# Antibody variants against the bacterial chaperone DnaJ

A glutamate lies on a strand of the target, the bacterial chaperone protein DnaJ, in a site that also holds two lysines, a histidine and a loop rich in sulfur-containing residues. The binder is an antibody Fv, numbered sequentially along each chain. Its structures and binding effects alike are computed by a model, and none is measured.

Target sequence: MFKNGTSKTTQIGYVNRNNQKNHGTRGIVGNDHNQVSYKLECMMADCGEVYGSNGTDVFQRKCPTCQGGKPGIGF

Starting design: VH: QITLKESGPTLVKPTQTLTLTCTFSGYKSNIRIVRISWIRQPPGKALEWLALIDSRGNKENNPSLKSRLTVTKDTSKNQVVLTMTNMDPVDTATYYCARMRIGSPFVYWGQGTLVTVSS VL: DIQMTQSPSSLSTSVGDRVTITCRASQGINDYLAWYQQKPGKAPKLLIYEASKLASGVASRFSGSGSGTDFTFTISSLQPEDVATYFCQQADDPPYTFGQGTKLEIK

Co-folded model of the target and the binder:
Amino acid sequence: MFKNGTSKTTQIGYVNRNNQKNHGTRGIVGNDHNQVSYKLECMMADCGEVYGSNGTDVFQRKCPTCQGGKPGIGF
Amino acid sequence: QITLKESGPTLVKPTQTLTLTCTFSGYKSNIRIVRISWIRQPPGKALEWLALIDSRGNKENNPSLKSRLTVTKDTSKNQVVLTMTNMDPVDTATYYCARMRIGSPFVYWGQGTLVTVSS
Amino acid sequence: DIQMTQSPSSLSTSVGDRVTITCRASQGINDYLAWYQQKPGKAPKLLIYEASKLASGVASRFSGSGSGTDFTFTISSLQPEDVATYFCQQADDPPYTFGQGTKLEIK
């Protein structure tokens, strides 16, 4: 089950400055030490990519498909 | 804006393999991330989710049917293909493909195709 | 699997009446609940997503509320074109499961 993280940017429903929405975490390890992966959705019109991101990256995360962001990780 | 259409046989004999194709079209659909599911509805009954393929080709099958289902994507043709083995009369249903999003996974639906399984 | 229990299974009411349909999930699904309308021979049409958000192009008389396990769908004033089957669907955890539907008719 997907749950909130402990910071503002890791709460379910948080939308970052690049219109990427956080849907929480299942506690799966991210690709950076001591991080868990968060499920993000691109809210850009006609996109809707779903991908994983380390919690520390969420604030400025860009969509890997429509915004030239880094590849997503497992979530 | 995005249009999806299912195509394939409408009549299949028991034990045969069903192959259905979902073709999507519309404004630049191959550029947009397309997470596609297959869903079926037996006549007069509830909808049942079958399978999903995401933008990266990762797949997820309904556990109750997982050994029977294969889903693939051909982005060059804007197509997603469902293969379902060992068809049985209980598999008679209208089969839909639909585009997914989080929180409301089935935003855009195809028109559906009725597949009848009968000897 | 998350079971979706929908009530009532059928409903007959008058134009202009308020319609309420409920859906209960067998476990918490946050806000990941959708409501669809389906008319005979047609594909489902999304009305409500994330429990309470109105889908694009959907009339404002349709609304949804709830979170966790208990959800409500409302038509504030029934119109003749609203005759259809309505069903909920959880979008939280696969397999993505659907309620059995509520057939809505006009007296």
């Amino acid at each position: 089950m997907f749950k909130n993280g402990t910071s503002k940017t890791t709460q379910i429903g948080y939308v970052n400055r690049n219109n990427q929405k956080n849907h929480g975490t299942r506690g799966i390890v991210g690709n950076d030490h001591n991080q868990v992966s968060y499920k993000l959705e691109c809210m850009m019109a006609d996109c809707g990519e779903v991908y994983g991101s380390n919690g520390t990256d969420v604030f400025q995360r860009k969509c890997p498909t429509c915004q030239g962001g880094k590849p997503g990780i497992g979530f | 804006q995005i249009t999806l259409k299912e195509s394939g046989p409408t009549l299949v004999k028991p034990t045969q393999t069903l192959t259905l194709t979902c073709t999507f079209s519309g404004y630049k659909s191959n550029i947009r991330i397309v997470r596609i599911s297959w869903i079926r509805q037996p006549p007069g009954k509830a909808l049942e989710w079958l399978a999903l393929i995401d933008s990266r080709g990762n797949k997820e099958n309904n556990p109750s049917l997982k050994s029977r289902l294969t889903v693939t994507k051909d982005t060059s043709k804007n197509q997603v293909v469902l293969t379902m083995t060992n068809m049985d009369p209980v598999d008679t249903a209208t089969y839909y493909c639909a585009r997914m999003r989080i929180g409301s996974p089935f935003v855009y639906w195809g028109q559906g195709t009725l597949v009848t399984v009968s000897s | 699997d998350i079971q979706m229990t929908q009530s009532p299974s059928s409903l007959s009411t008058s134009v202009g009446d308020r319609v309420t349909i409920t859906c209960r999930a067998s476990q918490g699904i946050n806000d990941y609940l959708a409501w669809y309308q389906q008319k005979p021979g047609k594909a489902p049409k999304l009305l409500i997503y994330e429990a309470s958000k109105l889908a694009s192009g959907v009339a404002s008389r349709f609304s949804g509320s709830g979170s966790g396990t208990d959800f409500t769908f409302t038509i504030s004033s029934l119109q003749p074109e609203d005759v259809a089957t309505y069903f909920c669907q959880q979008a939280d955890d696969p397999p993505y499961t659907f309620g059995q539907g509520t057939k809505l008719e006009i007296k």

In the starting design, that glutamate, target E41, forms a salt bridge with heavy-chain R101, while heavy-chain I102 rests against target H23, K39, E41 and V50. Heavy-chain S55 and R56 meet target E49. Light-chain Y32 contacts target H23, and light-chain E50 pairs with target K21. Each variant is compared with the current lead, initially this design.

## Heavy-chain R32->D + R101->E

This variant scores far below the current lead. In CDR-H1, R32 has no lasting contact with the target, whereas R101 in CDR-H3 pairs with target E41 and hydrogen-bonds to the backbone of C42. A glutamate can do neither job in the same way and probably repels E41. No reliable pose emerges, and the pair alone cannot show which change is responsible.

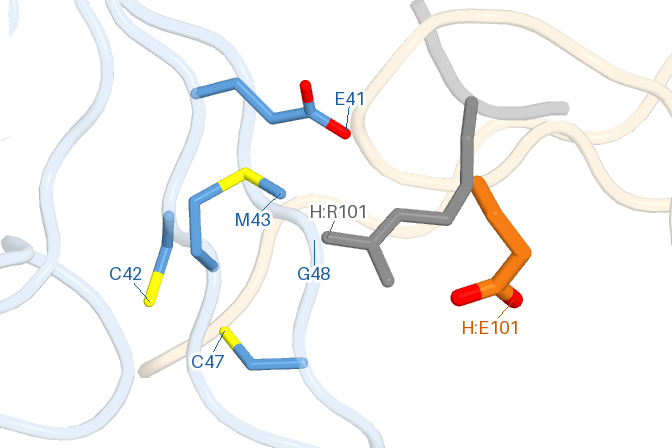
Heavy-chain R101->E is laid onto the earlier pose near target E41 and C42, with the old side chain gray, the new one orange and the target residues blue. These views use one predicted model apiece and draw its polar contacts as dashes; a bond that most other predictions lack is treated as absent in the text.

## Heavy-chain R101->E

On its own, R101->E is predicted to be severely damaging. The model again cannot place the antibody with confidence, so the change at heavy-chain 32 is not needed for such a loss. The likely cause is that an acid replaces a positive hydrogen-bond donor right beside target E41.

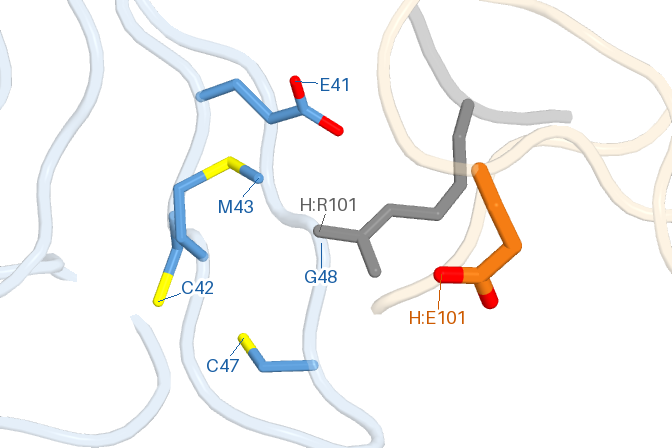
Heavy-chain R101->E is overlaid on the earlier pose among target E41, C42, M43, C47 and G48.

## Heavy-chain I33->R + R56->I + I102->Q

The predicted effect of these changes is strongly negative. In the lead, I33 touches target T65, R56 forms a salt bridge with target E49, and I102 lies across the target's strands. The variant, whose pose is uncertain, makes two nonpolar contact residues polar and removes the charge from the third position. Any of these could contribute.

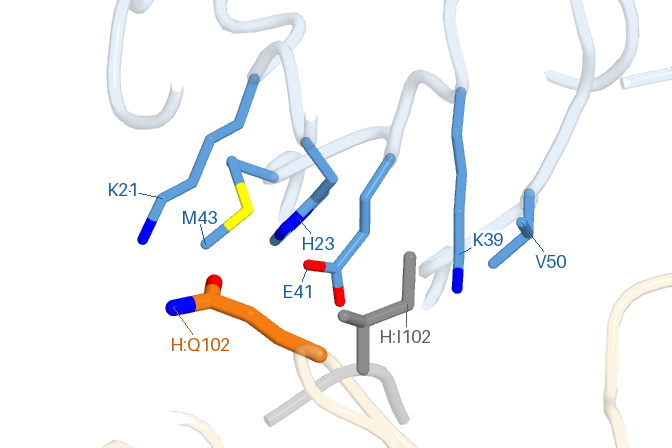
Heavy-chain I102->Q is superimposed on the earlier pose beside target H23, K39, E41 and V50.

## Heavy-chain R32->N + I102->Y + light-chain N30->W

This combination is predicted to bind worse than the current lead. Tyrosine may be too bulky for the spot that I102 fills near target H23 and V50. Tryptophan, in CDR-L1, replaces an asparagine that hydrogen-bonds to the backbone of target F2. With no dependable pose, neither explanation can be checked.

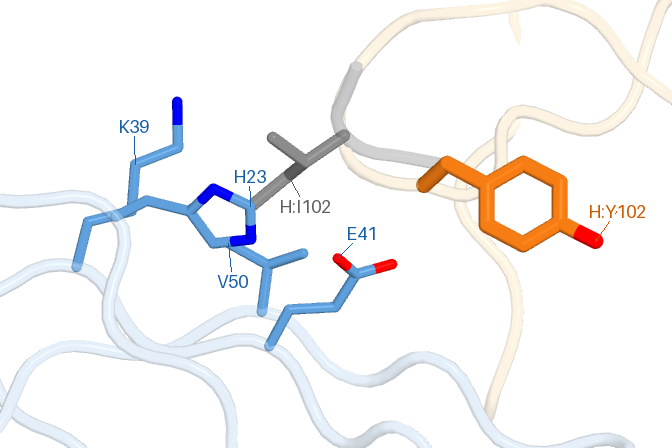
Heavy-chain I102->Y is placed on the earlier pose with target H23, K39, E41 and V50.

## Heavy-chain R32->E + R101->K

Predicted binding is far worse with this pair. Lysine keeps the charge facing target E41 but lacks arginine's flat guanidinium group, which can donate hydrogen bonds to several partners across a broad edge. Charge alone may therefore be insufficient at 101, although the pose is unresolved and the new acid at 32 could share the blame.

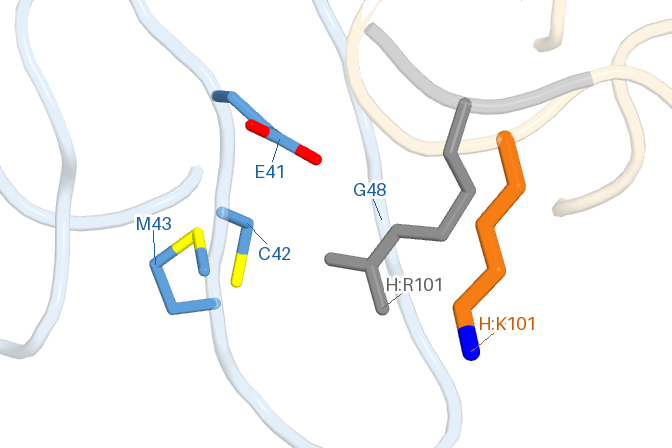
Heavy-chain R101->K appears with target E41, C42, M43 and G48.

## Heavy-chain R32->N

R32->N is predicted to be tolerated, scoring about level with the lead. Neither residue holds a steady contact with the target, which fits the neutral result. It also suggests that the earlier loss involving this change owes more to heavy-chain I102->Y or light-chain N30->W. The starting design remains the current lead.

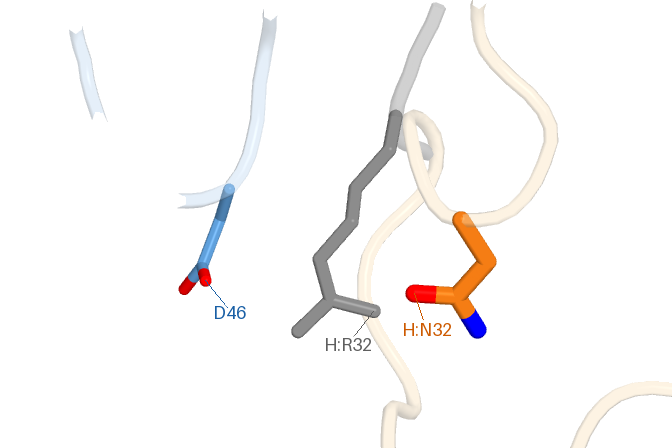
Heavy-chain R32->N is shown with target D46.

## Heavy-chain I33->P + S55->G + G103->S

This variant scores far above the current lead. Proline at 33 keeps the contact with target T65 and adds one with C47. In CDR-H3, where glycine makes no steady contact, S103 hydrogen-bonds to target K21 and E41, and a backbone hydrogen bond also links it to E41. A small hydroxyl suits this spot because it can accept from a lysine and donate to a glutamate.

Nearby, heavy-chain R101 gains contacts with target G48 and the backbone of A45. Against these gains, G55 gives up the hydrogen bond to target E49, and heavy-chain R99 releases the backbone of target C47. The individual contributions cannot be separated here, and all three changes are carried forward.

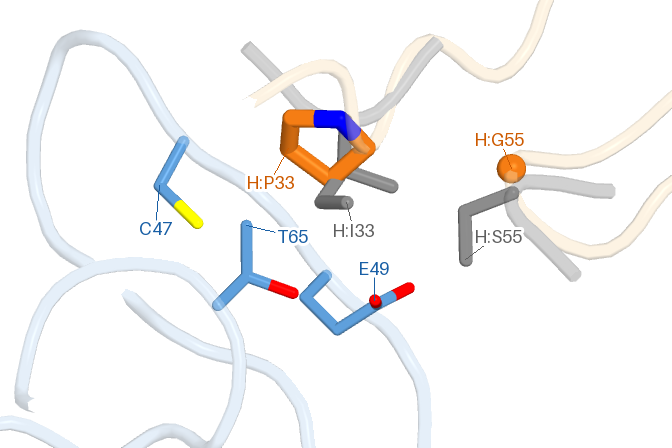
Heavy-chain I33->P + S55->G are drawn with target C47, E49 and T65.

## Heavy-chain I31->P + G55->S

Together, these changes have a positive predicted effect. Returning serine to CDR-H2 restores the hydrogen bond to target E49. Proline at 31 loses the contact that isoleucine makes with target C66 in the lead, though its ring may help fix the shape of CDR-H1. Either change could account for the gain, and the variant becomes the current lead with both.

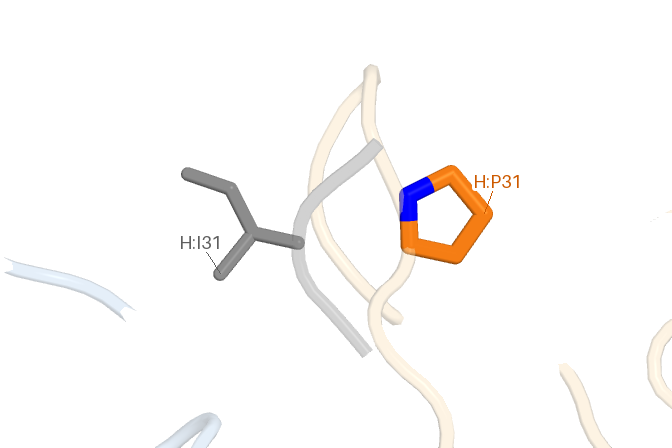
Heavy-chain I31->P is shown with the old binder laid onto the new pose and no target residue near enough to draw.

## Heavy-chain R101->E + light-chain A91->Y

The pair is predicted to be highly damaging. In this lead, R101 hydrogen-bonds to the backbone of target M44 and A45 and lies against G48, while A91 in CDR-L3 has no regular partner. The variant cannot be reliably positioned. Glutamate cannot donate to backbone carbonyls, and its earlier result alone makes it the probable cause, leaving the effect of the tyrosine unknown.

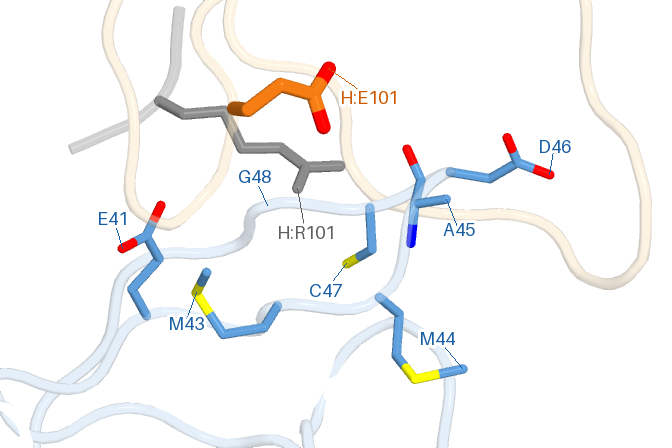
Heavy-chain R101->E is overlaid on the earlier pose near target E41, M44, A45 and G48.

## Heavy-chain S103->N

With S103->N, the design scores far below the current lead. Asparagine only grazes target K21 and E41, to which serine hydrogen-bonds. The loop's other contacts shift too: heavy-chain R101 trades target M44 and A45 for E41 and C42, and heavy-chain R99 regains target C47. These bonds evidently do not compensate. Since asparagine is also polar, position 103 seems to need serine's size and geometry.

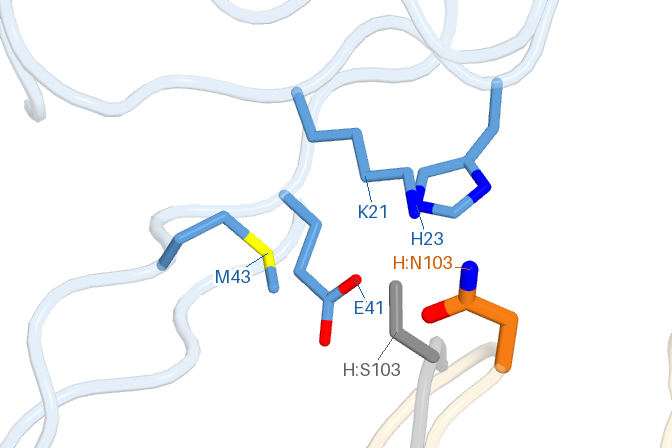
Heavy-chain S103->N is seen with target K21, H23, E41 and M43.

## Heavy-chain I102->R

Arginine at 102 is predicted to bind far worse than isoleucine. I102 nestles among target H23, K39, E41 and V50, with a backbone hydrogen bond to E41. Even charged residues offer nonpolar surface along their carbon stems, which a compact, branched side chain can cover. The variant yields no trustworthy pose, but arginine plausibly fits poorly and brings positive charge too near target K39.

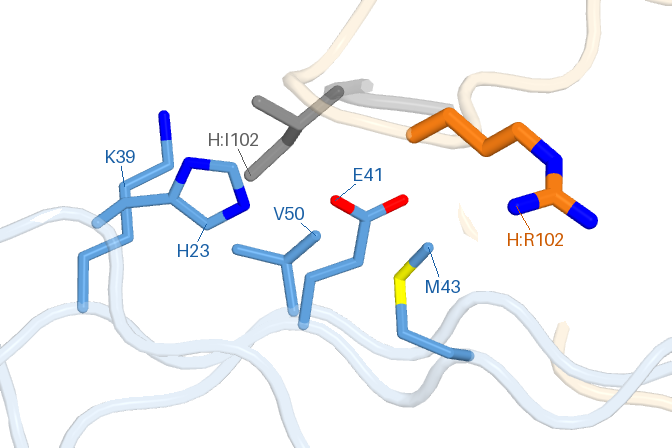
Heavy-chain I102->R appears among target H23, K39, E41, M43 and V50.

## Light-chain D31->Y

This change in CDR-L1 is predicted to be advantageous. Aspartate has no persistent contact, whereas tyrosine lies against target I12 and hydrogen-bonds to the backbone of G13. Its neighbor, light-chain Y32, now touches I12 as well. The ring appears to extend the interface over a nonpolar patch that a short acid cannot use. Y31 joins the current lead.

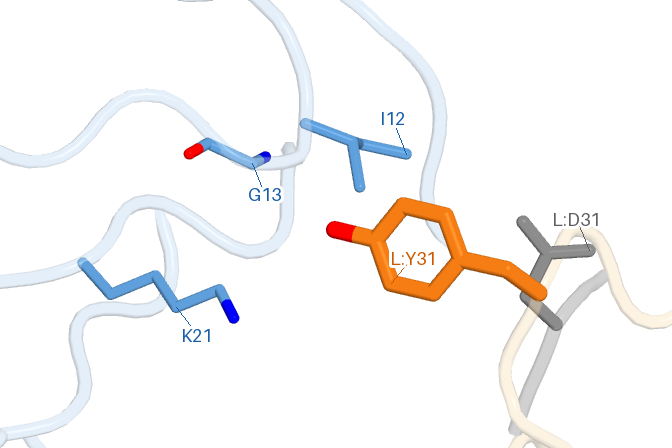
Light-chain D31->Y is drawn beside target I12, G13 and K21.

## Heavy-chain S55->D + R99->Y

The predicted effect is large and negative. Aspartate at 55 replaces a hydrogen bond to target E49 with a nearby like charge. Tyrosine at 99 merely brushes target C47, where the lead's arginine has no steady contact. Heavy-chain R101 also loses its bonds to target M44 and A45, and heavy-chain S103 its bond to target K21. Both repulsion and a disturbed CDR-H3 are plausible causes.

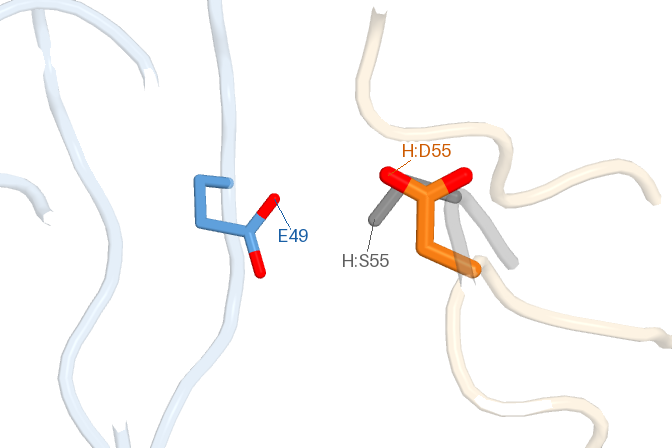
Heavy-chain S55->D is shown next to target E49.

## Light-chain E50->S

The E50->S variant scores far below the current lead. This CDR-L2 glutamate forms a salt bridge with target K21, and the short, neutral serine makes no replacement contact. Light-chain Y32 also loses touch with target I12. Because light-chain K53 sits close to target K21, the acid may additionally offset repulsion between the two lysines.

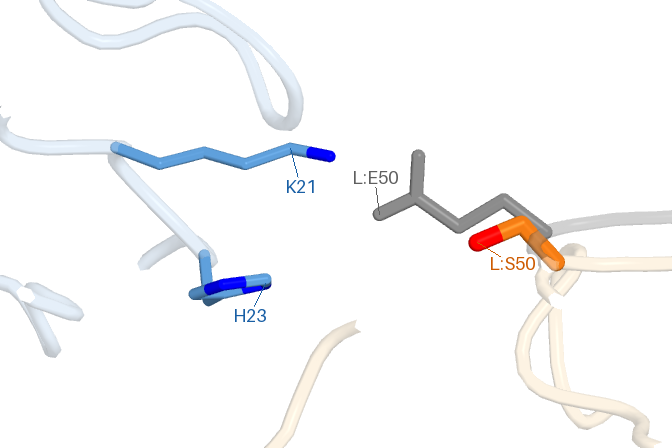
Light-chain E50->S appears with target K21 and H23.

## Heavy-chain P33->Y + R35->L + S103->L

These changes are predicted to make binding much worse. They replace the proline against target C47 and T65, the arginine against target V50, and the serine linking target K21 and E41. No convincing pose results. Leucine's side chain cannot make serine's hydrogen bonds, so 103 is a reasonable suspect, but the CDR-H1 changes may also matter.

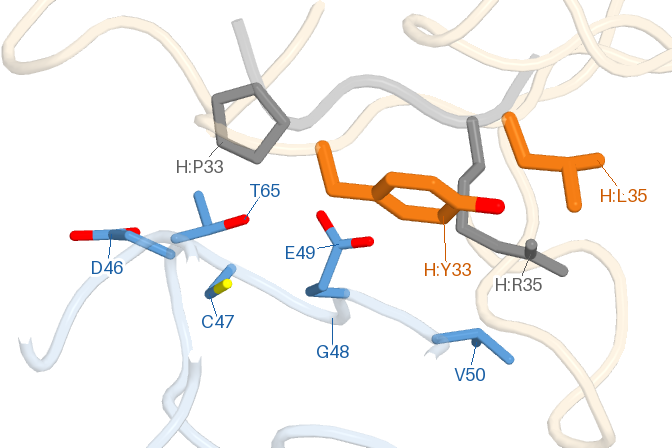
Heavy-chain P33->Y + R35->L are shown with target C47, E49, V50 and T65.

## Heavy-chain R99->H + light-chain E50->G

This pair has a strongly negative predicted effect. Histidine hydrogen-bonds to the backbone of target C47, and other heavy-chain residues pick up contacts with target D46 and C66. Glycine, however, forfeits the salt bridge to target K21. Heavy-chain S103 also lets go of that lysine, heavy-chain R101 of target A45, and light-chain Y32 of target I12. As with E50->S, losing the acid probably matters, and the added contacts do not make up the difference.

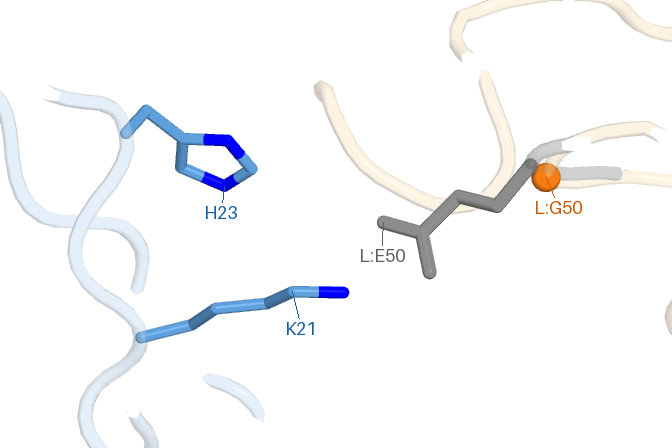
Light-chain E50->G is seen beside target K21 and H23.

## Light-chain Y31->F

Phenylalanine at 31 scores about the same as tyrosine. It keeps the packing against target I12 but loses the hydrogen bond to G13, suggesting that the ring supplies most of the benefit. The current lead retains tyrosine.

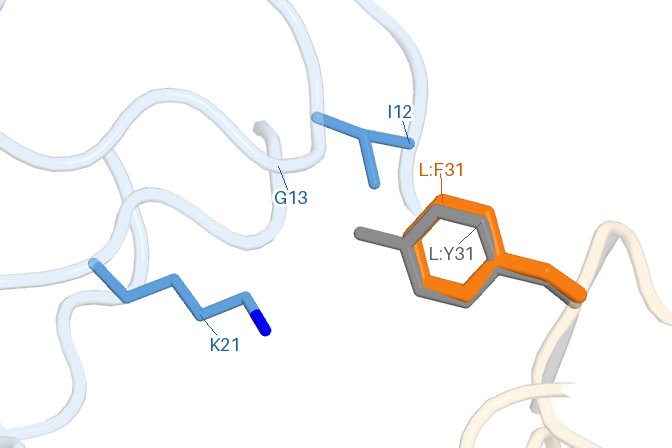
Light-chain Y31->F is drawn with target I12, G13 and K21.

## Heavy-chain I31->P + I33->P + G103->S + light-chain D31->Y

The best design overall differs from the start by these four changes. It is predicted to bind far better, and its interface is modelled with confidence.

Final design: VH: QITLKESGPTLVKPTQTLTLTCTFSGYKSNPRPVRISWIRQPPGKALEWLALIDSRGNKENNPSLKSRLTVTKDTSKNQVVLTMTNMDPVDTATYYCARMRISSPFVYWGQGTLVTVSS VL: DIQMTQSPSSLSTSVGDRVTITCRASQGINYYLAWYQQKPGKAPKLLIYEASKLASGVASRFSGSGSGTDFTFTISSLQPEDVATYFCQQADDPPYTFGQGTKLEIK

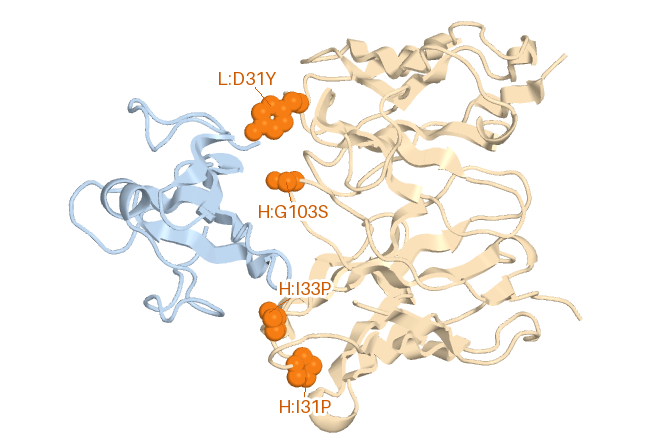
The whole final complex shows the target in pale blue and the binder in pale orange, with side chains that differ from the start as orange spheres.

The predictions favor a binder whose CDR-H3 gathers around target E41. Heavy-chain 101 calls for arginine, which reaches that acid and the backbone of the adjacent target residues. Heavy-chain 102 suits a compact nonpolar side chain such as isoleucine, and 103 a serine that bridges target K21 and E41.

Around this core, the predictions favor an acid at light-chain 50 for target K21, and aromatic rings at light-chain 31 and 32 over target I12 and H23. Serine at heavy-chain 55, facing target E49, and prolines at heavy-chain 31 and 33 are supported only in combination with other changes. The changes to avoid are acids facing target E41 or, less certainly, E49, long charged side chains at heavy-chain 102, larger replacements for heavy-chain S103, and removal of the charge at light-chain 50.